# A Nanobody Against a Helical Face of a DUF3303 Protein

An aspartate sat on a helix of our target, a DUF3303 domain-containing protein from Desulfobotulus, and a loop of the starting nanobody cradled it in hydrogen bonds. Every structure and binding outcome here came from computation, and nothing was measured.

The target sequence: MQNIEIIRICAFNEASREEAVIKAREVIETCHNGGEGVAIWTSTDQSTDMLILLKRKGDIPIKSYSMEGLQIADYFSRFGWISHSLWQDIAPMEEKTSG

The starting nanobody: QVQLVESGGGLVQAGGSLRLSCAASGRTFSELTLGWFRQAPGKEREFVAVVLAITGRTDYAHSVKGRFTISRDNAKNTVYLQMNSLKPEDTAVYYCAVYDIFSSGGLAIYWGQGTQVTVSS

Residues are numbered sequentially along each chain, without an antibody scheme. That aspartate was the target's Asp74, and the loop was the binder's CDR2. The binder's framework covered the target's Met67, CDR1 met Gln71, and CDR3 spread across Val27, Thr30 and Tyr75. Every substitution was made in the nanobody, on the best version so far, which we call the working design.

## Along the helix from Met67 to Tyr75

The first trial changed Ile54 to Gly and Ser104 to Asn. Ile54 had rested on the target's Asp74 and Tyr75, with a backbone hydrogen bond to Asp74, while Ser104 only grazed Thr30 and His32. The result was a large predicted loss, and the nanobody could not be placed reliably. Glycine may have removed packing and loosened CDR2, but neither substitution was tested alone.

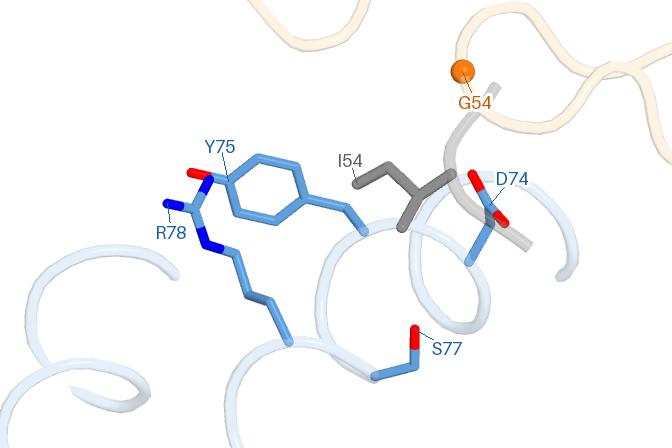
Ile54 to Gly, with the old side chain in gray, the new residue in orange, and the target's Asp74, Tyr75, Ser77 and Arg78 in blue. In every panel, a dashed line is a polar contact in that particular model; the text counts only contacts that most of the models share.

The second trial took Tyr99, which lay against the target's Met67 and Gln71, to Phe. Predicted affinity fell. Only a hydroxyl had gone, but without a trustworthy model of the complex, the contacts offered no explanation.

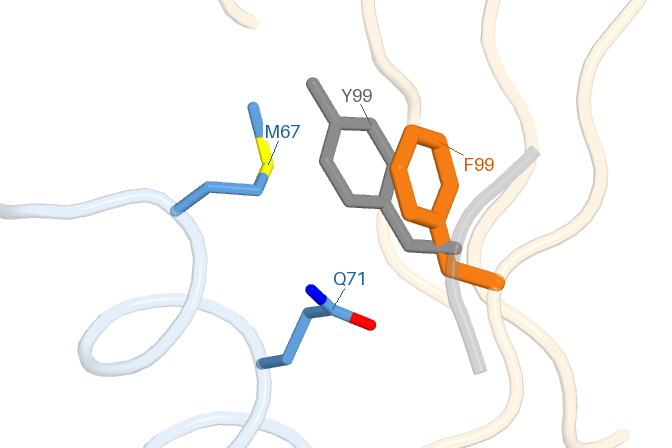
Tyr99 to Phe, beside the target's Met67 and Gln71.

Next came Leu52 to Arg, at a position that leaned on the target's Leu70 and Asp74. This variant scored far below the working design, with no dependable binding mode. Although arginine can pair with aspartate, a long, charged side chain probably fitted poorly against Leu70.

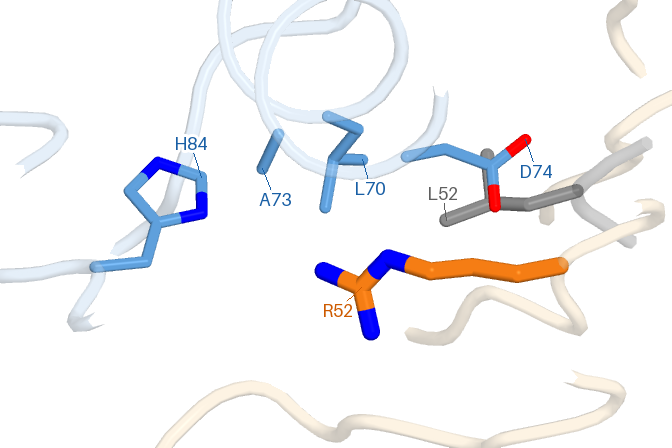
Leu52 to Arg, near the target's Leu70, Ala73, Asp74 and His84.

## CDR3 around Val27 and Thr30

The fourth trial changed Ile101 to Leu. The isoleucine had touched the target's Val27, Gln71 and Tyr75 and made a backbone hydrogen bond to Thr30. Predicted affinity rose, and Leu101 entered the working design. It kept Val27 and Gln71 and reached Ile72, giving up the Tyr75 and Thr30 contacts. Moving the branch farther from the backbone probably suited this largely hydrophobic patch.

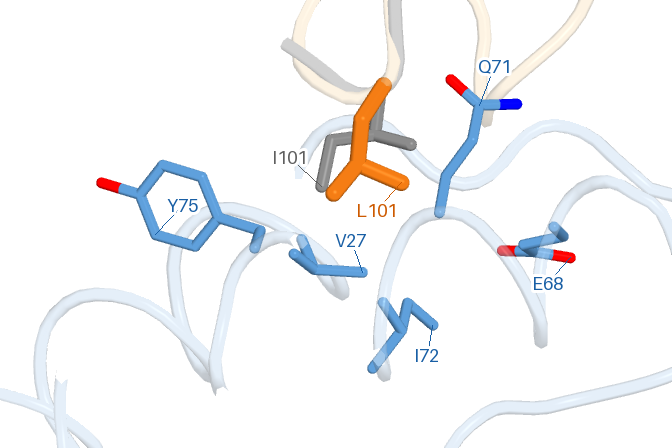
Ile101 to Leu, among the target's Val27, Gln71, Ile72 and Tyr75.

Next door, Phe102 lay on the target's Glu26, Val27 and Tyr75, and the fifth trial changed Phe102 to Trp. The variant was expected to be a weaker binder. Tryptophan kept those partners and added Lys23. Elsewhere, the binder's Leu107 gained the target's Glu68, while the binder's Asp59 left the target's Leu70. The larger ring may have nudged the whole interface.

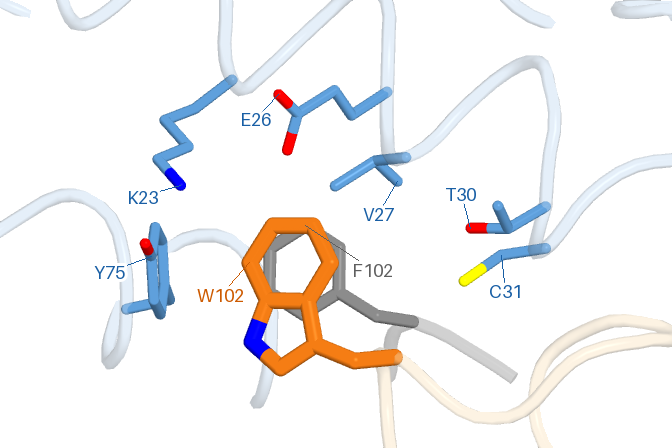
Phe102 to Trp, with the target's Lys23, Glu26, Val27 and Tyr75.

The sixth trial was Gly105 to Ser, where the glycine only brushed the target's Thr30 and Glu68. It scored below the working design. Serine still skimmed Thr30, so the contacts explained little; perhaps the loop needed a backbone shape that glycine adopts more easily.

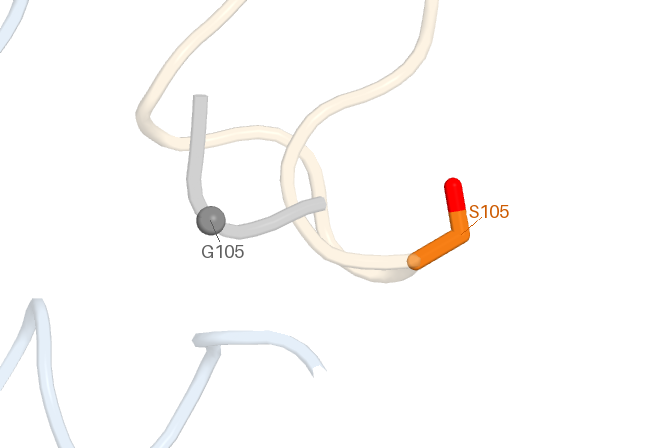
Gly105 to Ser, with the earlier binder overlaid on the new pose and no target residue near enough to draw.

## CDR2 and CDR3 around Gln71 and Asp74

The seventh trial paired Ile54 to Asn with Tyr99 to Leu. Ile54 had covered the target's Asp74 and Tyr75, and Tyr99 its Met67 and Gln71. Together the substitutions gave a predicted loss. Asn54 added a hydrogen bond to Asp74 but left Tyr75, while Leu99 kept the tyrosine's partners. The binder's Ala53 and Gly106 lost backbone hydrogen bonds to Asp74 and Gln71, respectively, which may have outweighed the new bond.

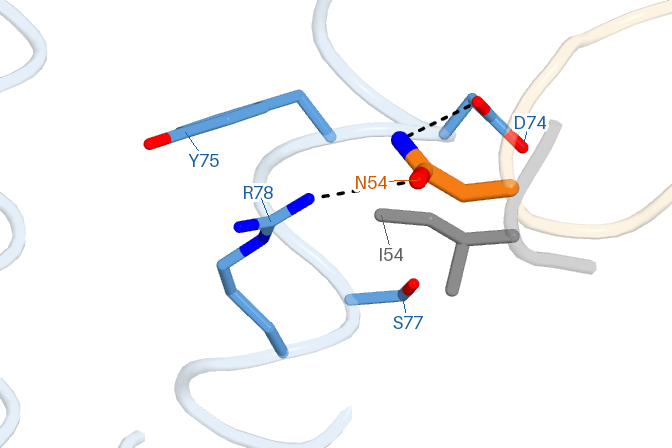
Ile54 to Asn, beside the target's Asp74, Tyr75, Ser77 and Arg78.

In the eighth trial, Gly56 to His came with Leu101 to Arg. Gly56 had scarcely reached the target's Asp74, whereas Leu101 nestled among Val27, Gln71 and Ile72. The pair was expected to reduce affinity. His56 stayed peripheral, Arg101 traded the leucine's partners for Tyr75, and neighboring CDR3 contacts shifted. A charge probably suited the hydrophobic patch poorly, although the histidine could have contributed.

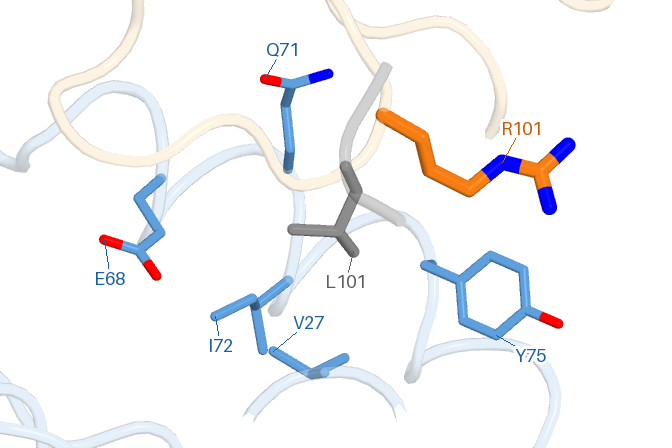
Leu101 to Arg, with the target's Val27, Gln71, Ile72 and Tyr75.

The ninth trial combined Ile54 to Asn with Tyr99 to Phe, again replacing the isoleucine on the target's Asp74 and Tyr75 and the tyrosine on Met67 and Gln71. This variant scored above the working design, and both substitutions were carried forward. Asn54 preserved the isoleucine's packing and backbone bond and added hydrogen bonds to the target's Asp74 and Arg78. Phe99 rested on Met67, and the binder's Arg57 left the target's Tyr65.

An amide can both donate and accept hydrogen bonds, which plausibly suited a neighboring acid and base. Only position 99 differed from the seventh trial, so alongside Asn54 the predictions preferred Phe to Leu. Yet Phe99 alone had scored below the starting design, suggesting that its value depended on the surrounding sequence.

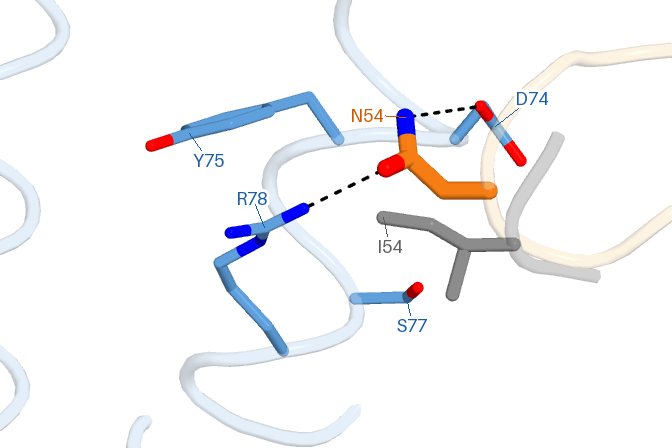
Ile54 to Asn, shown with the target's Asp74, Tyr75, Ser77 and Arg78.

## The Leu70 patch and the CDR3 loop

The tenth trial changed Asp59 to Ala and Gly105 to Tyr. Asp59 had pressed on the target's Leu70, and Gly105 had grazed Thr30, Cys31 and Glu68. Predicted affinity fell. Ala59 hardly reached Leu70, while Tyr105 spread over the target's Val27, Cys31, Val38 and Glu68. Meanwhile, the binder's Asn54 lost Tyr75, and Leu101 lost a backbone hydrogen bond to Gln71. The new packing may have come at the expense of established contacts, though either substitution could have been responsible.

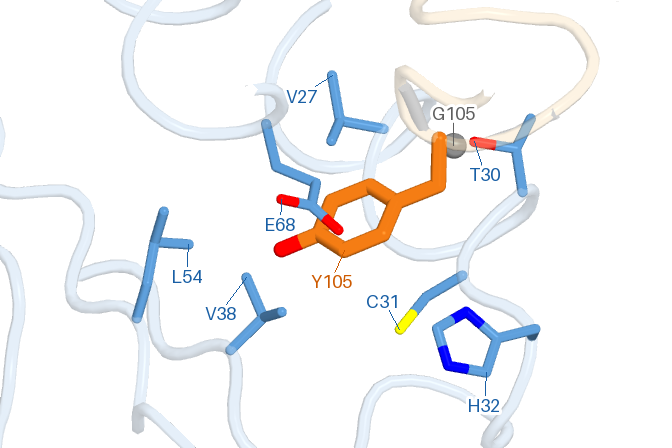
Gly105 to Tyr, among the target's Val27, Cys31, Val38 and Glu68.

Then came Leu52 to Met with Phe102 to Met. The leucine had lain on the target's Leu70 and Asp74, and the ring on Glu26, Val27 and Tyr75. This was expected to be a much weaker binder, and no convincing complex emerged. Flexible methionines may have lacked the shapes these sites needed, but their effects could not be separated.

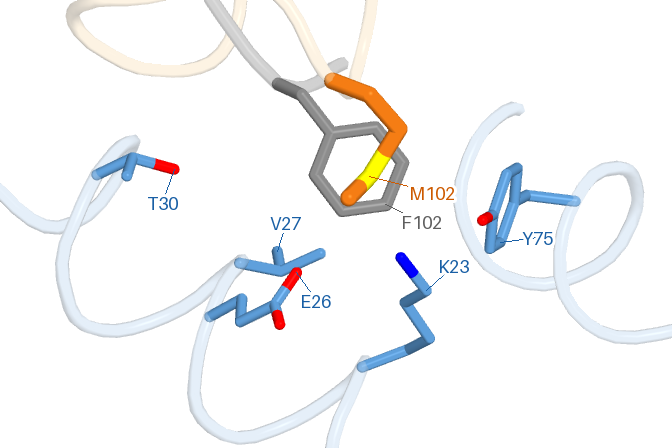
Phe102 to Met, near the target's Lys23, Glu26, Val27 and Tyr75.

The twelfth trial repeated Gly105 to Ser, with the glycine now lightly touching the target's Thr30, Cys31 and Glu68. The predicted loss was large. Serine only brushed Thr30, and as in the tenth trial, the binder's Asn54 left Tyr75 and Leu101 lost its backbone bond to Gln71, although Leu107 gained Glu68. A side chain here may have disturbed how both loops sat.

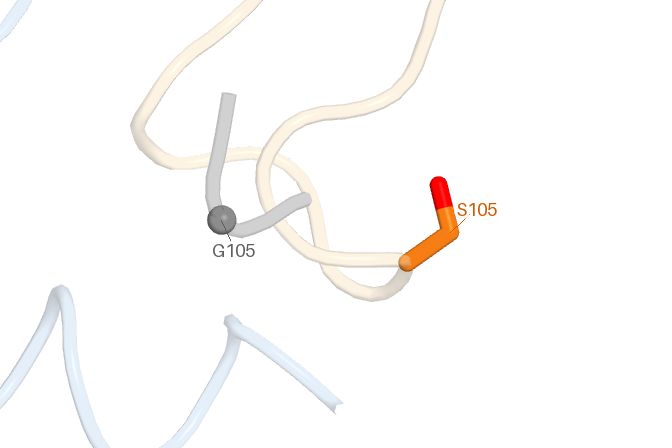
Gly105 to Ser, with the previous binder superimposed on the new pose and no target residue within drawing range.

Phe102 to Trp returned in the thirteenth trial, replacing the ring on the target's Glu26, Val27 and Tyr75. Predicted affinity fell sharply, and the binder's placement became uncertain. Taken with the fifth trial, this suggested that the site suited a phenyl ring better than a bulkier indole.

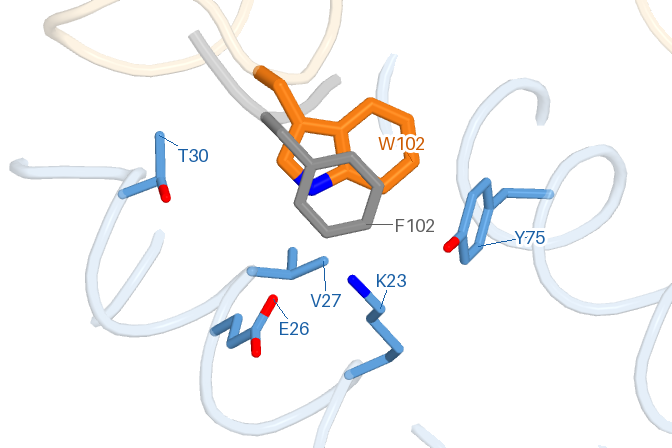
Phe102 to Trp, beside the target's Lys23, Glu26, Val27 and Tyr75.

## Around Gln71 and Glu68

The fourteenth trial joined Thr33 to Tyr with Ser104 to Asn. Thr33, in CDR1, had sat against the target's Gln71, and Ser104 had skimmed Thr30. The variant scored far below the working design and gave no reliable complex. Tyrosine may have crowded the helix, but Asn104 had also featured in the first trial's large predicted loss and could not be excluded.

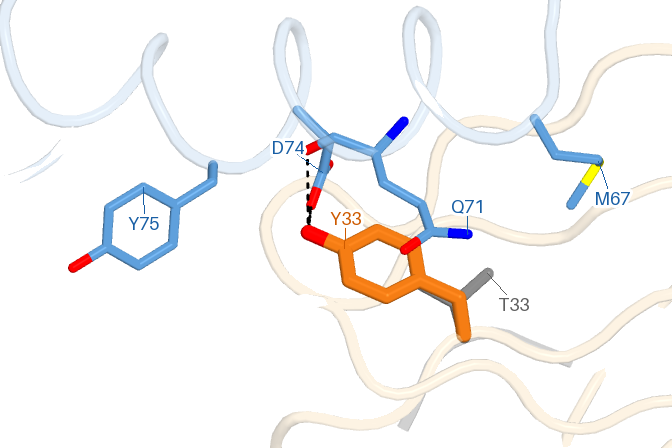
Thr33 to Tyr, with the target's Met67, Gln71, Asp74 and Tyr75.

The fifteenth trial changed Leu107 to Lys, where the leucine by now made only glancing contact with the target's His32. This substitution was expected to enhance affinity, and it joined the working design. Lys107 formed a salt bridge with the target's Glu68, and the binder's Gly105 gained a backbone hydrogen bond to Thr30. The likely benefit was a complementary charge in place of an underused hydrophobic side chain.

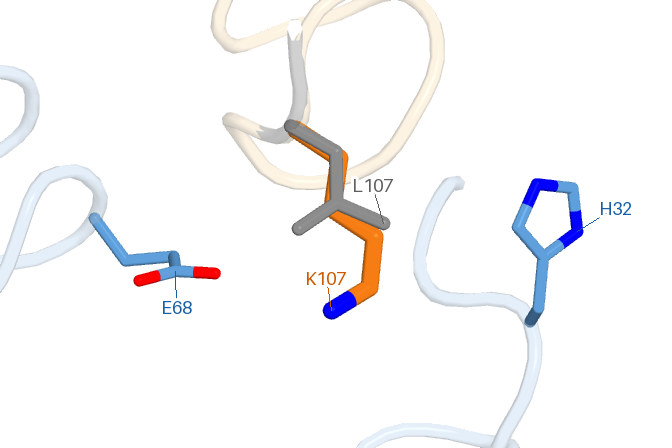
Leu107 to Lys, near the target's His32 and Glu68.

The sixteenth trial took Thr33, still against the target's Gln71, to Ser. Predicted affinity was essentially unchanged, and the working design kept threonine. Serine only just reached Gln71, suggesting that the threonine's methyl group contributed little.

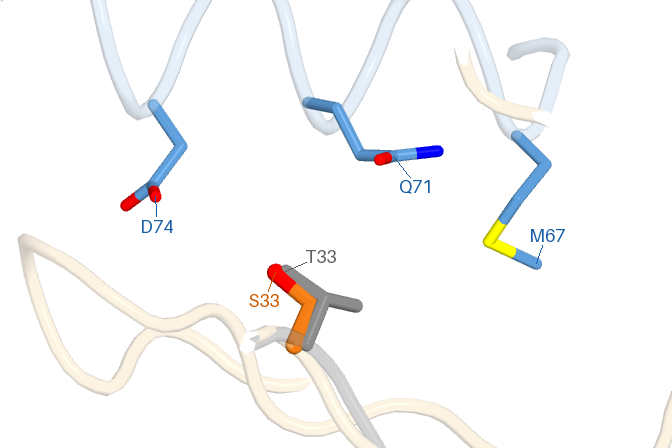
Thr33 to Ser, beside the target's Met67, Gln71 and Asp74.

## The whole interface

The best design carried Ile54 to Asn, Tyr99 to Phe, Ile101 to Leu and Leu107 to Lys. It scored far above the starting nanobody, and its interface was predicted with moderate confidence.

Its sequence: QVQLVESGGGLVQAGGSLRLSCAASGRTFSELTLGWFRQAPGKEREFVAVVLANTGRTDYAHSVKGRFTISRDNAKNTVYLQMNSLKPEDTAVYYCAVFDLFSSGGKAIYWGQGTQVTVSS

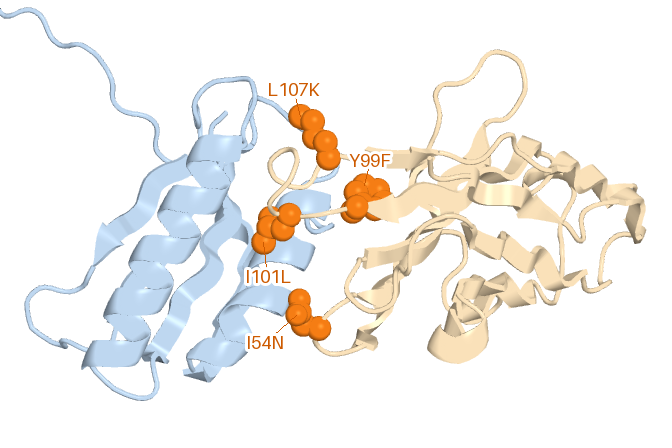
The final complex, with the target in pale blue, the binder in pale orange, and side chains that differ from the start as orange spheres.

So what did this target want from a binder? Around its Asp74, the predictions favored hydrogen bonds from the binder's Asn54 and Thr55, with the amide also reaching Arg78 and Leu52 covering Leu70. Its Met67 took a hydrophobic cover from the binder's Phe37, Phe47, Val50 and Phe99, the last favored together with Asn54. Across the target's Val27, Ile72 and Tyr75, the preferred shapes were leucine at binder position 101 and phenylalanine at 102. Its Glu68 favored a positive charge at 107, while Gln71 accepted either threonine or serine at 33.

The predictions argued against arginine at binder position 52, tryptophan at 102 and replacing the glycine at 105. Less certainly, because they came in paired substitutions, they also disfavored glycine at 54, arginine at 101, methionine at 52 or 102, tyrosine at 33 and asparagine at 104. On this surface, they favored matching shape and polarity over adding bulk.